# Editing an antibody against a LuxR-family protein

The target is a LuxR-family regulatory protein from Pontibacter, possibly just one domain of it. The site is a mostly helical surface where glutamates and arginines mingle with hydrophobic side chains.

Target sequence: MLKNVQLLNKQECQVIAYLADGLTHEQIGKKLEWSELTVESRLEEMMRKLNMSHSYQLISWAYLEGVLK

Starting antibody Fv: VH: EVQLVQSGAEVKKPGESLKISCKGSGYNFTVSDIGWVRQMPGKGLEWMGMIFPNESDTRYSPSFQGQVTISADKSITTAYLQWSSLKASDTAMYYCARLAGSSSERDSSPWGQGTLVTVSS VL: DIVMTQTPLSSPVTLGQPASISCRSSQSPLYSFSPNWHSWLQQRPGQPPRLLIYKVSNRASGVPDRFSGSGAGTDFTLKISRVEAEDVGVYYCMQILDFIGTFGGGTKVEIK

H: and L: mark the antibody's heavy and light chains, target residues have no prefix, and numbering is sequential along each chain. All structures here, and the binding outcomes drawn from them, are computed rather than measured.

## 1. H:V31→E and H:R59→D

Is this pair worth prioritizing? No, predicted binding falls. In the starting design, H:V31 in CDR-H1 rests against E33, while H:R59 in CDR-H2 forms a salt bridge with E45. Placing acids beside both glutamates plausibly causes repulsion, but the variant cannot be positioned reliably, so its contacts are unknown.

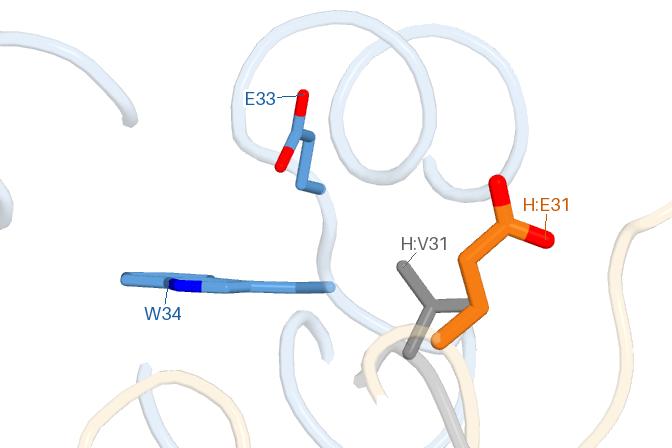
H:V31→E near E33 and W34, overlaid on the earlier pose, with the old side chain gray, the new one orange and target residues blue. Each close-up shows one of several predicted models, with close polar atoms joined by dashes; the discussion ignores those that don't recur across predictions.

## 2. H:A100→T

Does this edit undermine the working design? No, it keeps pace in the prediction. The CDR-H3 alanine has no stable contact, and threonine only grazes S35 and L37 while contacts elsewhere shuffle. Alanine stays.

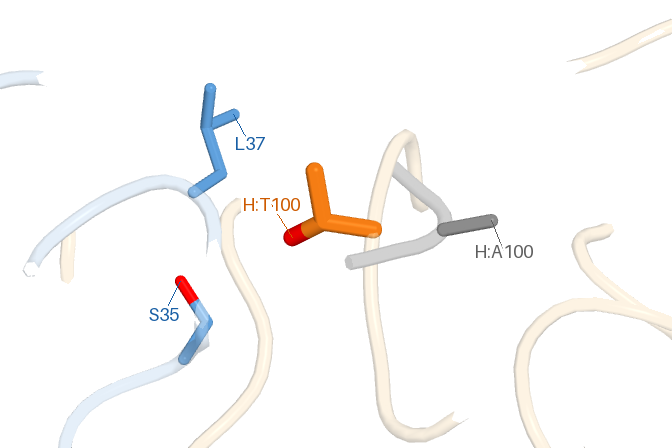
H:A100→T beside S35 and L37.

## 3. H:S104→N

What affinity change is expected here? None to speak of. Serine's hydrogen bond to E26 gives way to glancing contact with E26 and K30. CDR-H3 still holds E26, now through H:S103 instead of H:S102, which may cushion the loss. The edit is set aside.

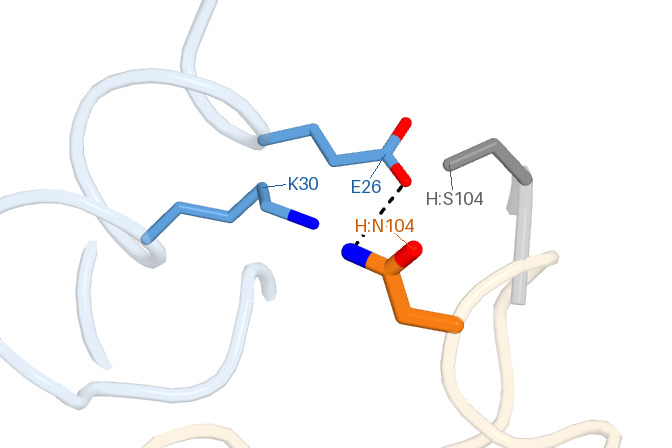
H:S104→N near E26 and K30, with the old binder overlaid on the new pose.

## 4. L:L30→N and L:F33→N

Is this CDR-L1 variant affinity-enhancing, affinity-reducing or neutral? Neutral, as modelled. Replacing L:F33 gives up packing against H25, E40, L43, E44 and M47. However, L:N30 gains a backbone hydrogen bond to E44, where leucine only brushed S53, and neighboring residues pick up L43 and E40. These gains may compensate. The starting design stands.

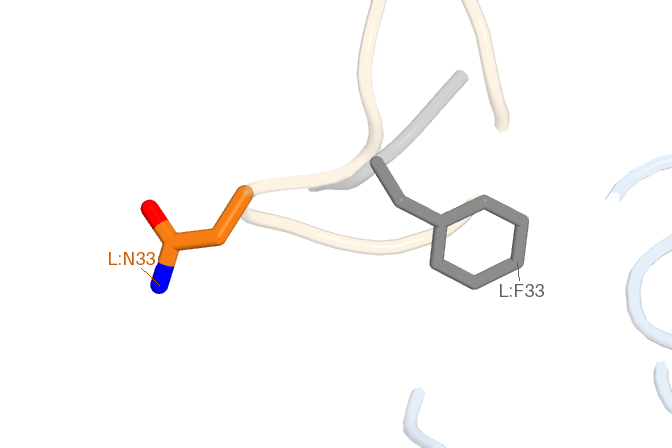
L:F33→N, with the old binder overlaid on the new pose and no target residue close enough to draw.

## 5. L:D98→E

Suppose this edit were present: would the antibody bind more poorly? No, it is predicted to bind better. Both acids at this CDR-L3 position form a salt bridge with R48 and a backbone hydrogen bond to E44. Glutamate also packs against E44, E45 and R48, and its extra methylene seems to carry the negative charge clear of E44. L:E98 joins the working design.

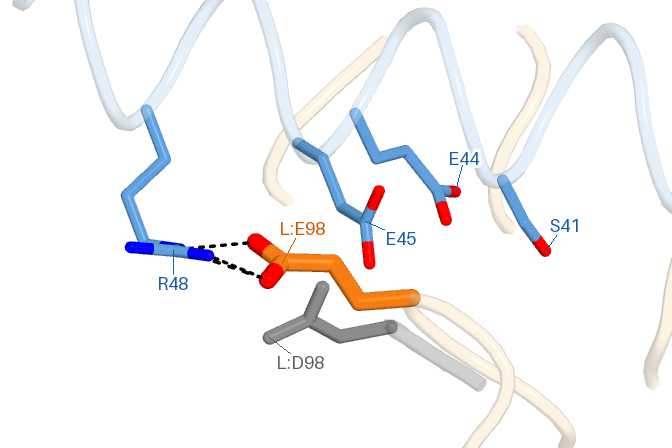
L:D98→E among S41, E44, E45 and R48.

## 6. H:E55→R and L:E98→D

Do these edits reduce affinity? Yes, computed affinity drops. In CDR-H2, H:R55 loses glutamate's hydrogen bonds to Q11 and W34 and brings positive charge near R42. Meanwhile, L:D98 keeps the R48 bridge but again crowds the charge of E44. Either repulsion could contribute, and neither edit is kept.

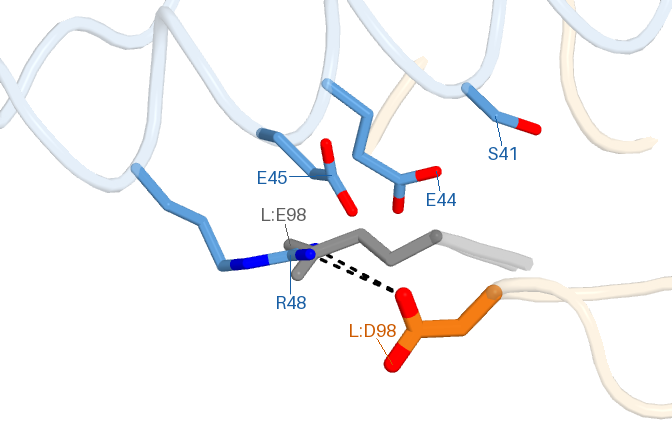
L:E98→D among S41, E44, E45 and R48.

## 7. H:F52→V and L:S32→E

Should this variant be a priority to make? Yes, predicted binding rises sharply. In CDR-L1, L:S32 has no lasting contact, whereas glutamate lies against H54 and hydrogen-bonds to the side chain and backbone of S55. Its own backbone pairs with that of S53. In CDR-H2, valine settles against T38, which phenylalanine only skimmed.

The new hold on S53 through S55 looks important, though its effect cannot be separated from the valine's. Both edits carry forward.

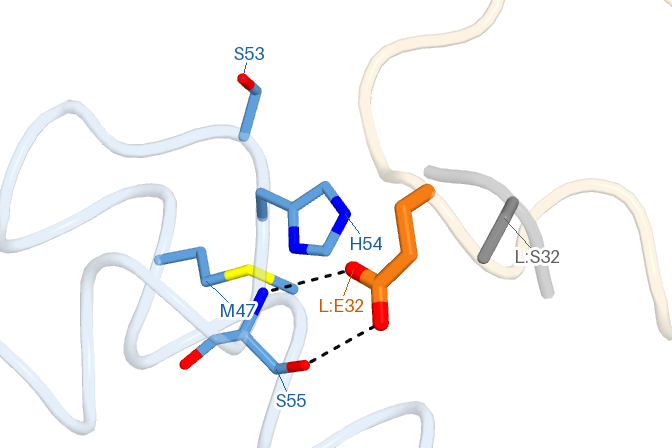
L:S32→E beside M47, S53, H54 and S55.

## 8. L:E32→D and L:L97→I

Does this pair undermine what the working design does well? No, modelled binding holds level. The shorter acid preserves the bonds to S53 and S55 and adds one to H54, while isoleucine in CDR-L3 loosens leucine's contact with E44. Neither edit is adopted.

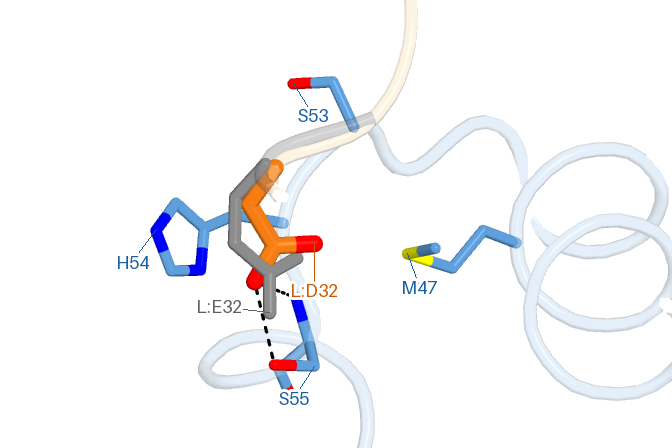
L:E32→D beside M47, S53, H54 and S55.

## 9. H:T30→P and L:F99→L

What is the expected change in affinity? A decrease. L:F99 in CDR-L3 spreads across T38, S41, R42 and E45, but leucine retains only S41. Proline in CDR-H1 removes a faint contact with E33. Lost aromatic coverage is the likelier cause, although proline could also constrain its loop. Both edits are dropped.

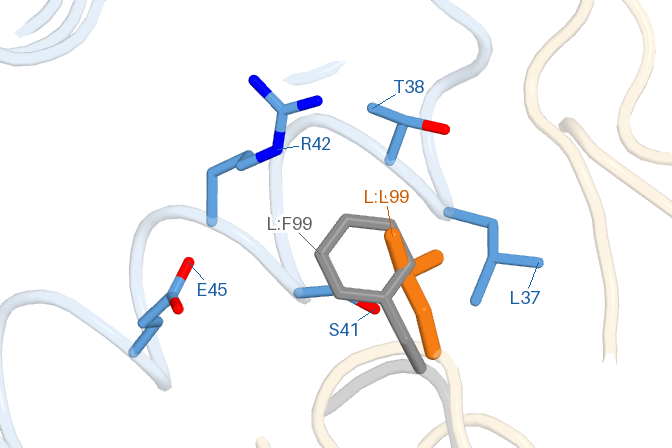
L:F99→L with L37, T38, S41, R42 and E45.

## 10. H:E55→D and L:H38→L

Do these edits enhance affinity, reduce it or leave it alone? They are predicted to enhance it. H:D55 keeps the hydrogen bond to W34 and trades the one to Q11 for a salt bridge with R42. Elsewhere, H:N54 and H:G101 gain bonds to the backbones of L32 and E36, respectively.

Neither L:H38 nor L:L38 makes steady contact, so charge pairing is the more visible explanation, but an indirect effect remains possible. Both edits enter the working design.

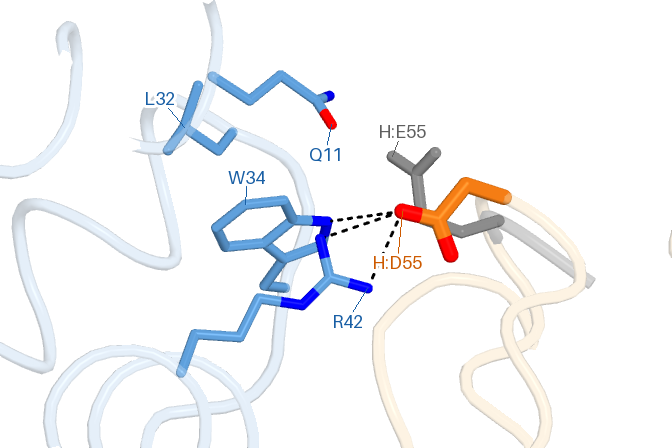
H:E55→D among Q11, L32, W34 and R42.

## 11. H:S103→K and L:E32→D

With these edits, would the antibody be a poorer binder? No, it is expected to be about as good. Lysine in CDR-H3 only brushes E26, much as serine does, and forms no salt bridge. L:D32 again holds S53 through S55, suggesting that either acid suits this spot. The working design is unchanged.

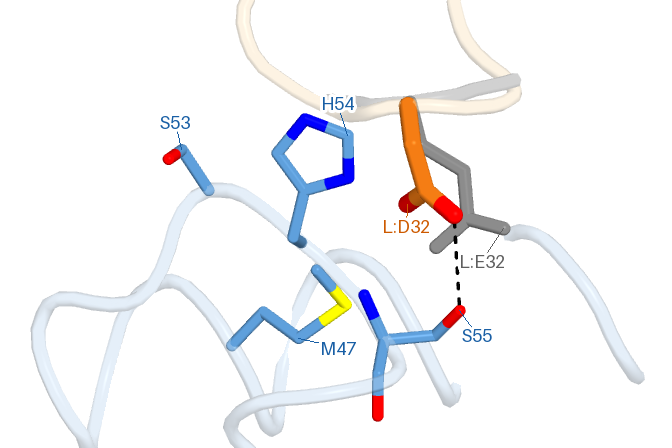
L:E32→D with M47, S53, H54 and S55.

## 12. H:D33→S and L:F99→S

Do these two serines reduce affinity? Yes, the predicted loss is large. H:D33 in CDR-H1 hydrogen-bonds to S35 and T38, while serine keeps only T38. L:S99 offers a hydrogen bond to E45 in place of the ring's broad packing. Weakening both holds on the same stretch of target probably explains the fall, and the variant is discarded.

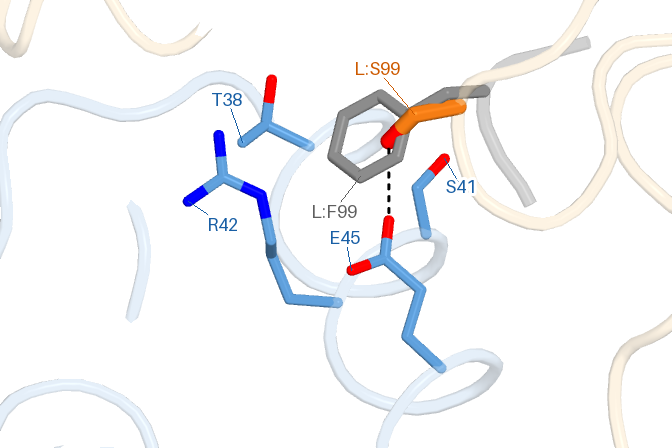
L:F99→S with T38, S41, R42 and E45.

## 13. H:N54→Q and H:G101→Y

Does this pair deserve priority? Not particularly, since computed binding is about the same. Glutamine in CDR-H2 exchanges a bond to the L32 backbone for one to E33, plus packing against E33 and W34. Tyrosine in CDR-H3 loses glycine's backbone bonds to E36 and L37. Gains and losses may cancel, and neither edit is retained.

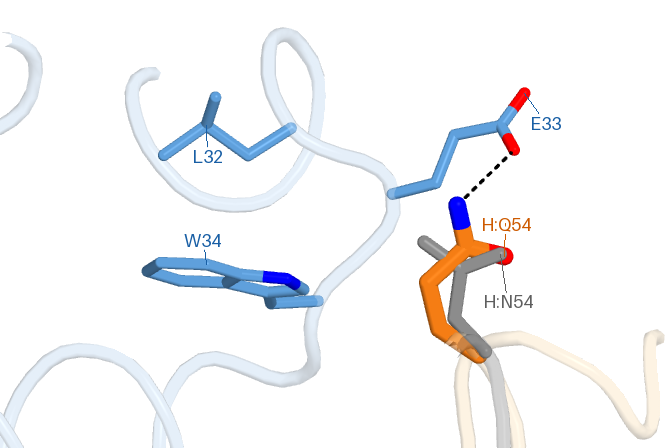
H:N54→Q beside L32, E33 and W34.

## 14. L:L30→I

Does this edit set the working design back? No, predicted binding keeps pace. Both isomers merely graze S53, so branching seems to matter little at this edge of CDR-L1. Leucine stays.

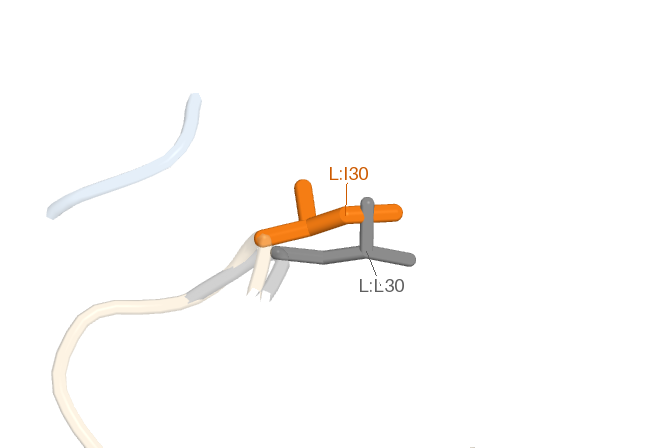
L:L30→I, with no target residue close enough to draw.

## 15. H:S102→K and L:Y31→A

Which way is affinity expected to move? Down. L:Y31 in CDR-L1 lies against E44 and M47 and hydrogen-bonds to the E44 backbone. Alanine does none of this, and nearby L:E32 and L:S34 lose bonds too. H:S102 and its lysine replacement hardly reach the target, making the missing tyrosine the likelier cause. Both edits are left behind.

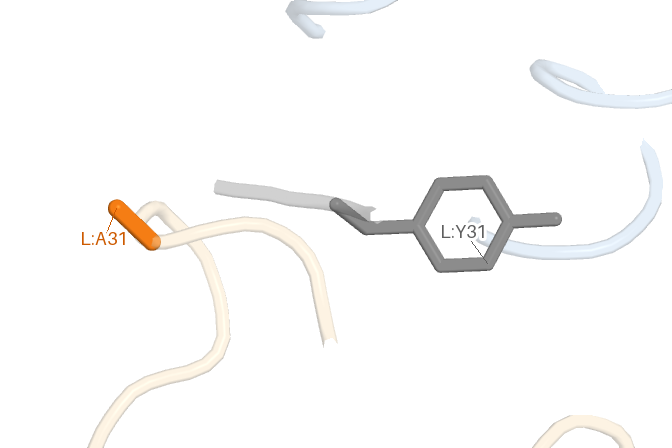
L:Y31→A, with the old binder overlaid on the new pose and no target residue close enough to draw.

## 16. H:D55→Y and L:I96→V

Is this variant affinity-enhancing, affinity-reducing or neutral? Affinity-reducing, by prediction. Tyrosine engages Q11 but gives up the W34 hydrogen bond and R42 salt bridge. Valine in CDR-L3 still meets L37 as isoleucine does, which points toward the lost acid without proving it responsible. Neither edit is kept.

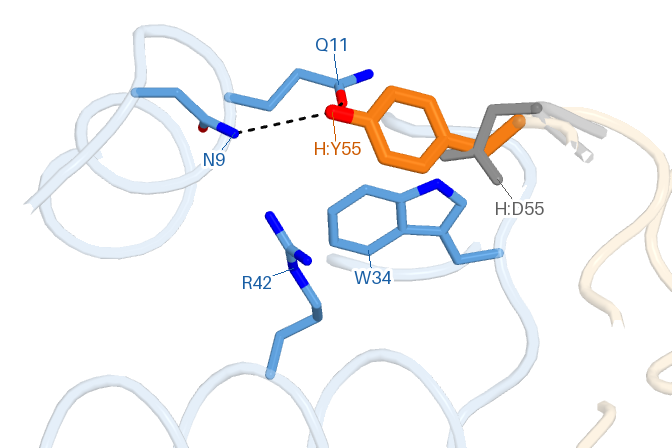
H:D55→Y among N9, Q11, W34 and R42.

## What this target wants

The best design overall is variant 10, predicted to bind far better than the start, with a confidently modelled interface. It carries H:F52→V, H:E55→D, L:S32→E, L:H38→L and L:D98→E.

Final sequence: VH: EVQLVQSGAEVKKPGESLKISCKGSGYNFTVSDIGWVRQMPGKGLEWMGMIVPNDSDTRYSPSFQGQVTISADKSITTAYLQWSSLKASDTAMYYCARLAGSSSERDSSPWGQGTLVTVSS VL: DIVMTQTPLSSPVTLGQPASISCRSSQSPLYEFSPNWLSWLQQRPGQPPRLLIYKVSNRASGVPDRFSGSGAGTDFTLKISRVEAEDVGVYYCMQILEFIGTFGGGTKVEIK

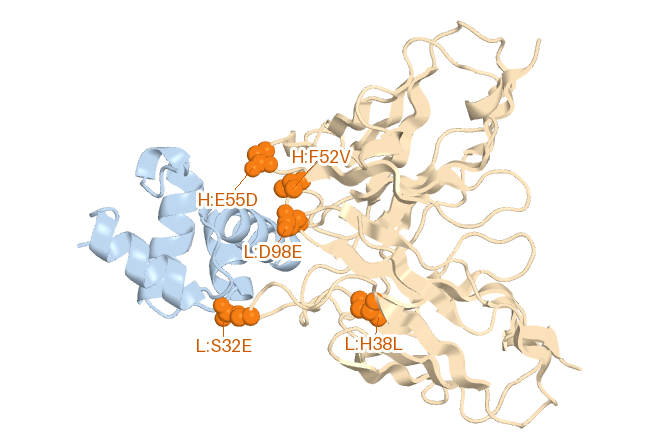
The final complex, with the target pale blue, the binder pale orange and side chains that differ from the start as orange spheres.

The predictions favor well-placed acids, even on this glutamate-rich surface. L:E98 pairs with R48 and is the only gain traced to a single edit. The paired edits suggest an acid of either length at L:32 for S53 through S55, aspartate at H:55 for W34 and R42, and keeping H:D33 for S35 and T38.

They also appear to favor aromatic rings at L:99, across T38 through E45, and L:31, against E44 and M47. Not every ring is needed: valine suffices at H:52, and L:F33 can give way to asparagine alongside L:L30→N. Bulkier residues in CDR-H3 show no predicted benefit.

The changes to avoid, on this computed evidence, are shrinking L:Y31 or L:F99, removing the acid at H:55, and setting like charges face to face, such as acids opposite E33 and E45 or another arginine beside R42.